Mutating a minibinder against PTRHD1

The target is the putative peptidyl-tRNA hydrolase PTRHD1 from Culicidae.

Target sequence: MAAKLYMYIIVNGEIAKTWPKGALIAQCCHAVACTFHLYGSDSEYSEYFNDLDNMHKVVLEAPDATKLLGLGEALQQGDIKHKVWIEQPENIPTCIAVKPYRKEVVQKYVKKFKLLS

Starting binder sequence: MKLIREVDYQDGDFTATAEILLTPDGEDFFVQITARDPNGNESYAGPLPEDVDELDKVSEDALKDMMRENIAEMRQ

In silico complex, binder last:
């Protein structure tokens, strides 16, 4: 039983409440696509894509842009590969996508954020 | 996601709830802990994705321990 790889996606909770669902989904797609572009040669991506039917994701929400950006800084300091998506022209931080990792690598950074509901 | 188990816990004026949420494909579950202080502030622990094969190992006592720990963290 090999431990699963997960992509963590953390959304800005303010935009999750106020933006149309289609717009929120597009933000997450931008971030996920960008993390693959930046880090797709990493071995975790080869392993993650080895089973295309089970590309597991955990989608969480941060209360606001400040907490989301704080997470981005913590991930950067911990050398956890990720992308913070900033929507232009408004310059709004909308979400973070984290490269595939085993959950133990990421969960200590995100343990205080709840599942997006 | 489908809520399949919910356990409540109380320690004085603090409360907590543990939720087990099954993914639509039935292959994984999450444990999500929410604790609440007397002022209405909330703190979360989890969500922790686990393989459904591990579900039998999650006892009510284990959930209560997690809730107790989350409340203790809020008191700090």
């Amino acid at each position: 039983m090999a431990a699963k790889l997960y992509m963590y996606i953390i959304v800005n909770g303010e935009i999750a409440k106020t933006w149309p669902k289609g717009a929120l989904i597009a933000q997450c797609c931008h971030a996920v696509a960008c993390t693959f572009h930046l880090y797709g040669s990493d071995s975790e991506y080869s392993e993650y894509f080895n089973d295309l039917d089970n590309m597991h994701k955990v989608v969480l929400e941060a209360p606001d842009a400040t907490k989301l950006l704080g997470l981005g800084e913590a991930l950067q300091q911990g050398d956890i590969k990720h992308k913070v998506w900033i929507e232009q022209p408004e310059n709004i931080p909308t979400c973070i996508a984290v490269k595939p990792y085993r959950k133990e690598v990421v969960q200590k950074y995100v343990k205080k954020f709840k599942l997006l509901s | 996601m489908k809520l399949i188990r919910e356990v409540d816990y109380q320690d004085g004026d603090f409360t907590a709830t543990a939720e087990i949420l099954l993914t639509p494909d039935g292959e994984d579950f999450f444990v999500q802990i929410t604790a609440r202080d007397p002022n209405g502030n909330e703190s979360y622990a989890g969500p922790l994705p686990e393989d459904v094969d591990e579900l039998d190992k999650v006892s009510e006592d284990a959930l209560k321990d997690m809730m107790r720990e989350n409340i203790a963290e809020m008191r700090q």

All structures and effects on binding below are a model's predictions, plausible but not measured.

Round 1. What happens when a binder loop receives P47S and L48P?

Prediction: The pair scores above the starting design and becomes the working design. Ser47 gives up proline's packing against target Leu60 and Leu115, but Pro48 settles against target Lys103 and Gln107, where leucine only grazed Gln107. Binder Gly46 gains a backbone hydrogen bond to target Gln107, while binder Asp28, Gln32 and Asp51 lose contacts. Moving the rigid proline may give the loop a better-fitting shape.

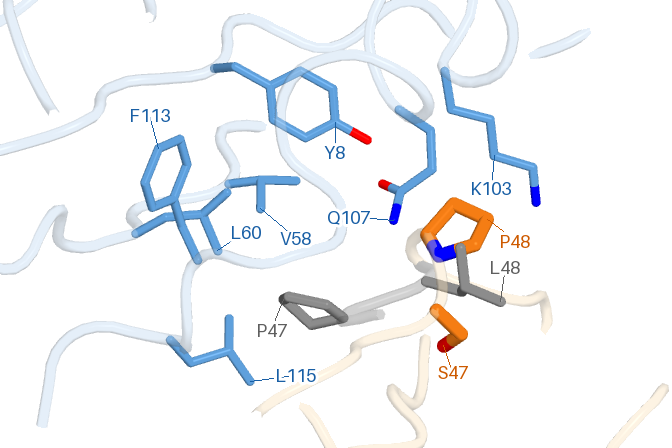
P47S and L48P near target Leu60, Lys103, Gln107 and Leu115, with old side chains gray, new ones orange and target residues blue. Only one of the repeated predictions is pictured each time, with dashes for its possible hydrogen bonds; the description keeps to bonds found in a majority of the models.

Round 2. How do F30L and P49T affect the working design?

Prediction: They score far below it, and the model cannot place the binder reliably. Binder Phe30 normally covers target Val58 and Leu115, while Pro49 nestles against target Tyr6, Val58 and Lys103. A smaller leucine and a polar threonine may fit this largely nonpolar patch poorly.

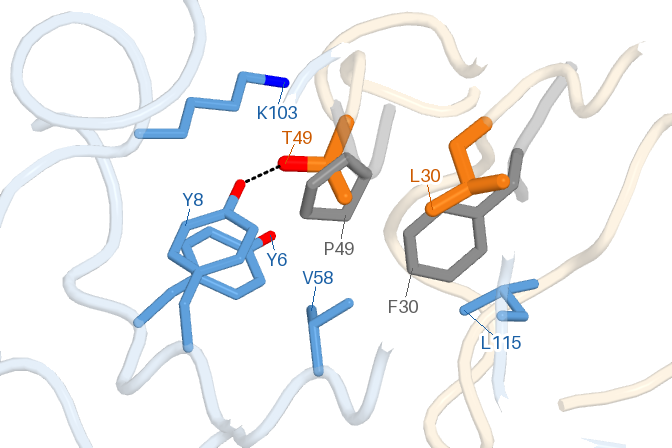
F30L and P49T near target Tyr6, Val58, Lys103 and Leu115.

Round 3. What follows from L21F and G46E?

Prediction: The predicted effect is strongly negative, leaving the binding position uncertain. Binder Leu21 only brushes target Leu115, but Gly46 hydrogen-bonds through its backbone to target Gln107 and the backbone of Lys111. So close an approach may leave no room for glutamate, though L21F could contribute.

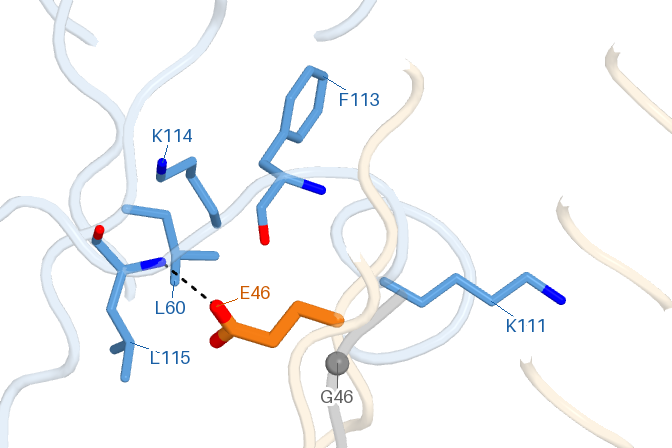
G46E near target Leu60, Lys111, Phe113 and Leu115.

Round 4. How does the binder fare with S47M and P49S?

Prediction: It scores far below the working design, with no dependable complex. Binder Ser47 has little contact to lose, whereas Pro49 supplies packing and a backbone hydrogen bond to target Lys103. Losing its ring, and perhaps the loop's stiffness, seems the likelier cause.

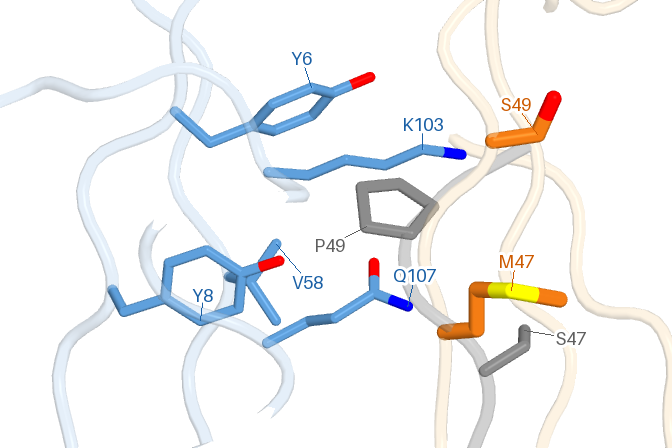
S47M and P49S near target Tyr6, Val58, Lys103 and Gln107.

Round 5. What do D25E and P49L do?

Prediction: They are predicted to impair binding. Binder Glu25 loses a faint contact with target His56, and Leu49 merely grazes target Tyr6. Despite some new contacts elsewhere, the salt bridge from binder Asp28 to target Lys4 disappears, as does the backbone bond from binder Gly46 to target Lys111. Being hydrophobic may not be enough at position 49.

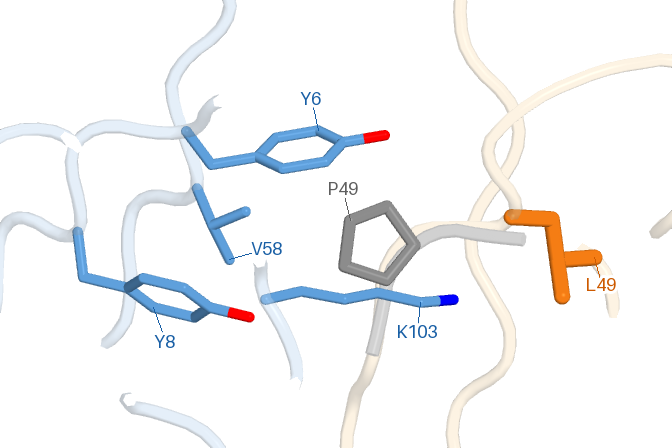
P49L near target Tyr6, Tyr8, Val58 and Lys103.

Round 6. What is the effect of Y44G with S47D?

Prediction: The pair is predicted to be very harmful, and no reliable binding arrangement emerges. Glycine removes the binder ring that rests on target Lys114 and may loosen its strand. Aspartate adds a charge near target Gln107, which could also matter.

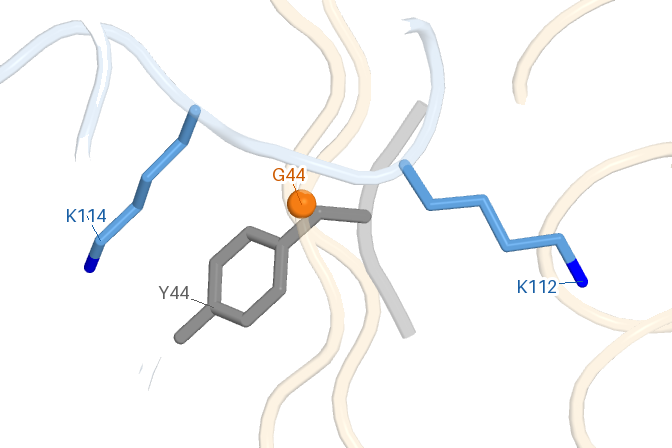
Y44G near target Lys112 and Lys114.

Round 7. How do S43W and E73Q compare with the working design?

Prediction: They score below it. Binder Trp43 finds no lasting contact where serine brushed target Lys112, and neutral Gln73 loses the helix's salt bridge to that lysine. New packing by binder Met1, Gln32 and Tyr44 apparently fails to compensate.

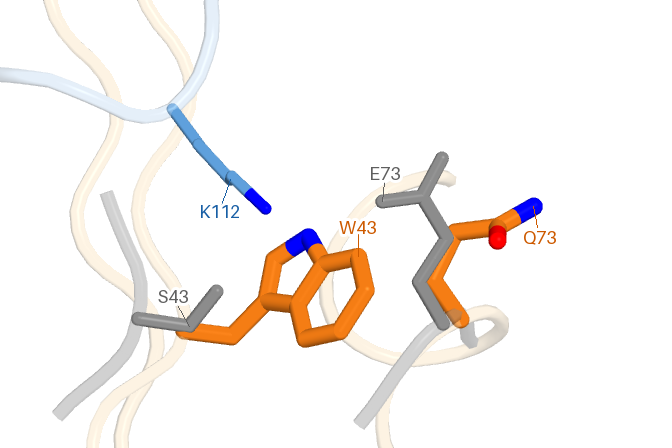
S43W and E73Q near target Lys112.

Round 8. What comes of Y44D and S47A?

Prediction: They are predicted to impair binding severely, leaving the binder's placement unresolved. Alanine is a small change at a position that scarcely meets the target, so suspicion falls on the loss of binder Tyr44. A negative charge seems no substitute for a ring, even beside target Lys112 and Lys114.

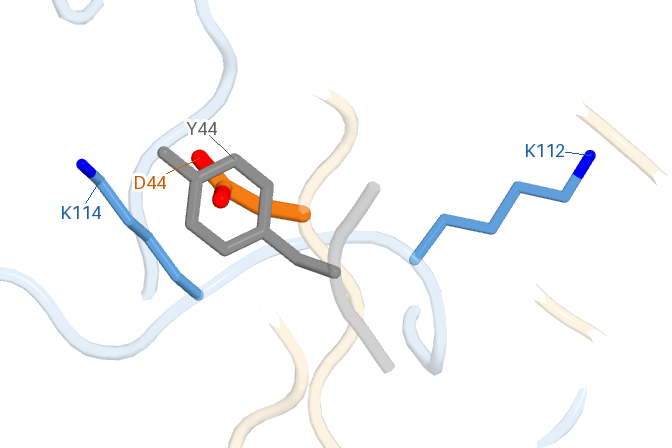
Y44D near target Lys112 and Lys114.

Round 9. What does Y44F do alone?

Prediction: It is predicted to improve binding and joins the working design. Where tyrosine packed only against target Lys114, Phe44 lies against Lys112, Phe113 and Lys114 and makes a backbone hydrogen bond to Lys112. Binder Met1 and Gln32 also gain packing against target Leu115. Without its hydroxyl, the ring probably sits more snugly among the lysines' hydrocarbon stems.

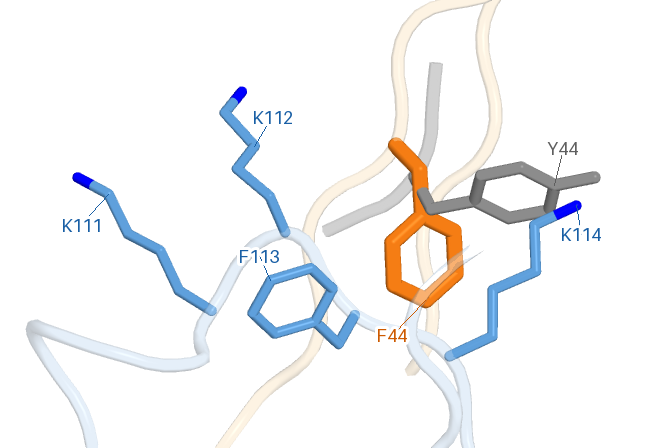
Y44F near target Lys111, Lys112, Phe113 and Lys114.

Round 10. What happens with E50M and D51M?

Prediction: The predicted effect is negative. Binder Met50 trades a salt bridge with target Lys103 for a glancing touch. Met51 packs against target Lys4, where aspartate had no stable contact, but this apparently does not repay the lost charge pairing.

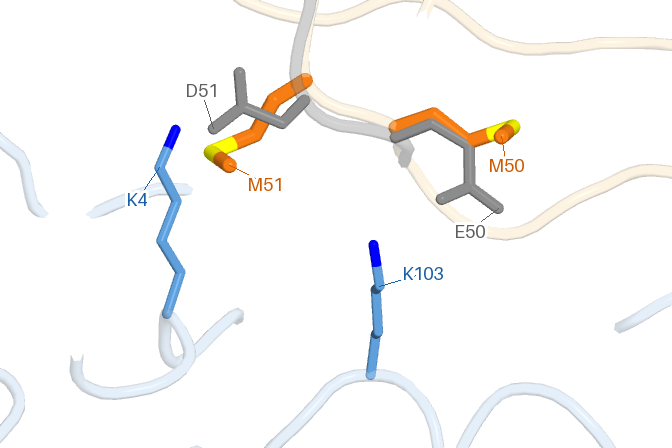
E50M and D51M near target Lys4 and Lys103.

Round 11. How does the design respond to E42Y and S47R?

Prediction: It scores far below the working design and has no trustworthy docked position. E42Y removes a salt bridge to target Lys114, while S47R puts a long, positive side chain near target Gln107. Both make the binder less negative, which plausibly suits this lysine-rich surface badly.

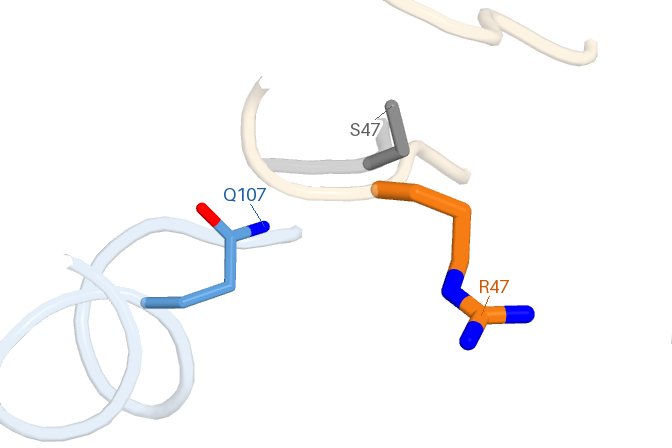
S47R near target Gln107, with the variant overlaid on the earlier design's pose.

Round 12. What does S47Y do alone?

Prediction: It is predicted to be harmful. Binder Tyr47 only skims target Gln107, just as serine does, so the contacts do not explain the decline.

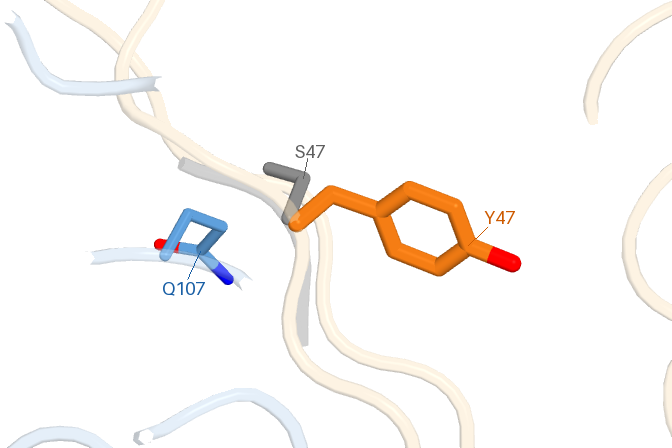
S47Y near target Gln107.

Round 13. What results from Q32E and P48A?

Prediction: The pair scores far below the working design. Binder Glu32 keeps glutamine's contacts with target Leu115, while Ala48 retains target Gln107 but loses Lys103. Binder Ser47 gains contacts with target Leu60 and Val110, yet Phe44 loses its hold on target Lys112 and Phe113. A looser loop may shift the neighboring strand, though the new charge at position 32 cannot be ruled out.

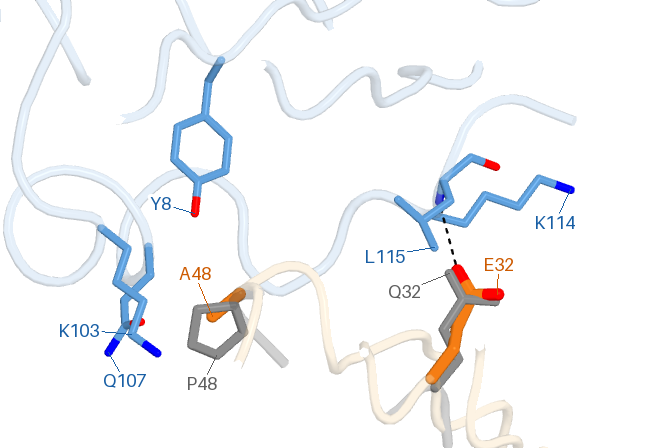
Q32E and P48A near target Lys103, Gln107, Lys114 and Leu115.

Round 14. What is the effect of E27Q with A45E?

Prediction: The pair is predicted to be helpful, and both mutations enter the working design. Binder Gln27 hydrogen-bonds to target Asn54 and His56, where glutamate only brushed Lys4 and His56, perhaps because an amide can donate as well as accept. Binder Glu45 lightly touches target Lys111, as alanine did, and now Lys112, possibly adding charge attraction. Neither mutation can be credited alone.

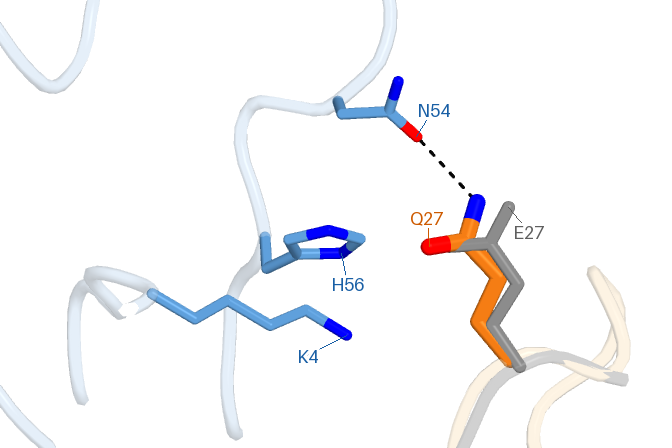
E27Q near target Lys4, Asn54 and His56.

Round 15. How does the binder fare with F44W and P49A?

Prediction: The predicted effect is strongly negative, and the model settles on no convincing complex. Tryptophan may be too bulky for the place binder Phe44 occupies along target Lys112 to Lys114, and alanine may be too small to replace proline against target Tyr6 and Val58.

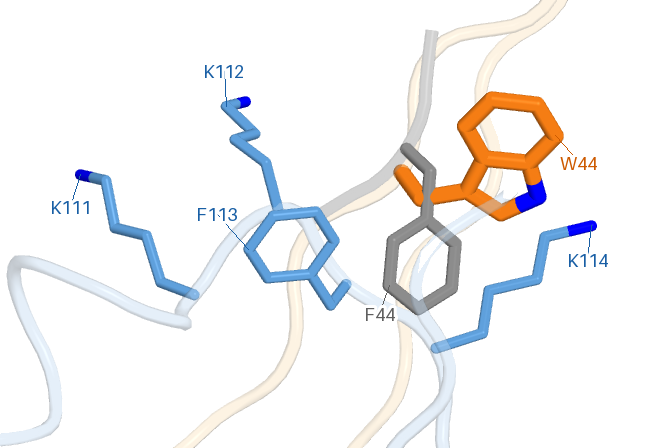
F44W near target Lys111, Lys112, Phe113 and Lys114.

Round 16. What follows from Q32P and S47D?

Prediction: They are predicted to impair binding greatly, with no clear placement of the binder. Proline removes the side chain that hydrogen-bonds to the backbone of target Leu115 and probably distorts the binder's strand. Asp47, replacing a serine that just reaches target Gln107, may share the blame.

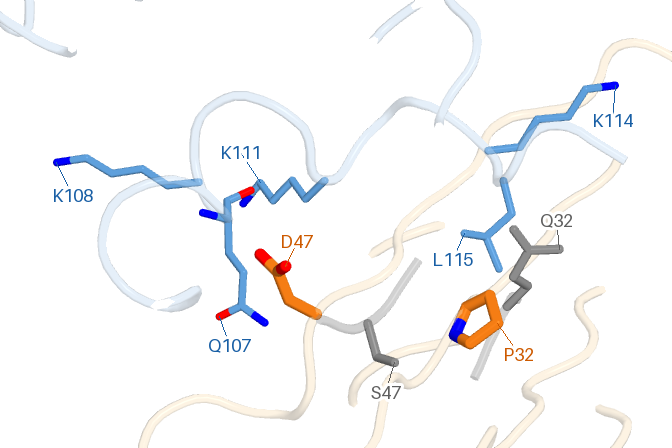
Q32P and S47D near target Gln107, Lys111, Lys114 and Leu115.

The best design overall comes from round 14 and carries E27Q, Y44F, A45E, P47S and L48P. It scores far above the start, and its interface is predicted with confidence.

Final binder sequence: MKLIREVDYQDGDFTATAEILLTPDGQDFFVQITARDPNGNESFEGSPPEDVDELDKVSEDALKDMMRENIAEMRQ

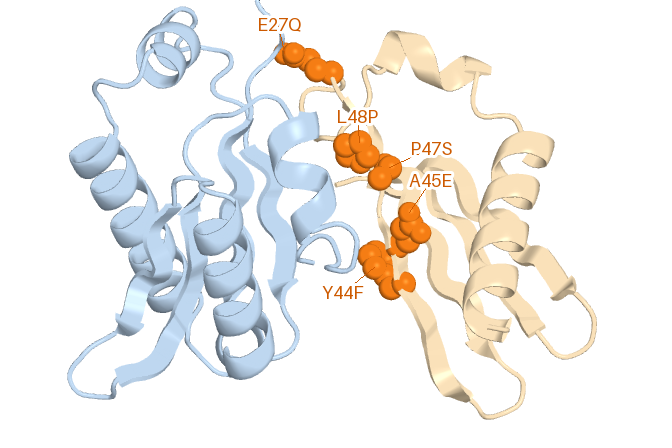
The final complex, with the target pale blue, the binder pale orange and side chains that differ from the start as orange spheres.

Against this target, the predictions favor a closely fitted, largely nonpolar center. Binder Phe30 covers target Val58 and Leu115, with binder Met1, Leu21 and the hydrogen-bonding Gln32 also gathered around that leucine. Position 44 does best with phenylalanine along target Lys112 to Lys114, the only gain traced to a single mutation. Glycine at 46 pairs with the target backbone, and is followed by a small serine at 47 and prolines at 48 and 49 that together meet target Tyr6, Val58, Lys103 and Gln107.

Around this center, the predictions favor acidic partners for the target's lysines, notably binder Asp28 for Lys4 and binder Glu50 for Lys103, along with an amide at 27 facing target Asn54 and His56. They argue against removing salt bridges, placing bulk at 46 or 47, shrinking Phe30, putting proline at 32, removing or enlarging the ring at 44, and replacing Pro48 or Pro49. Most of these cautions come from paired mutations, so each position's share remains an inference.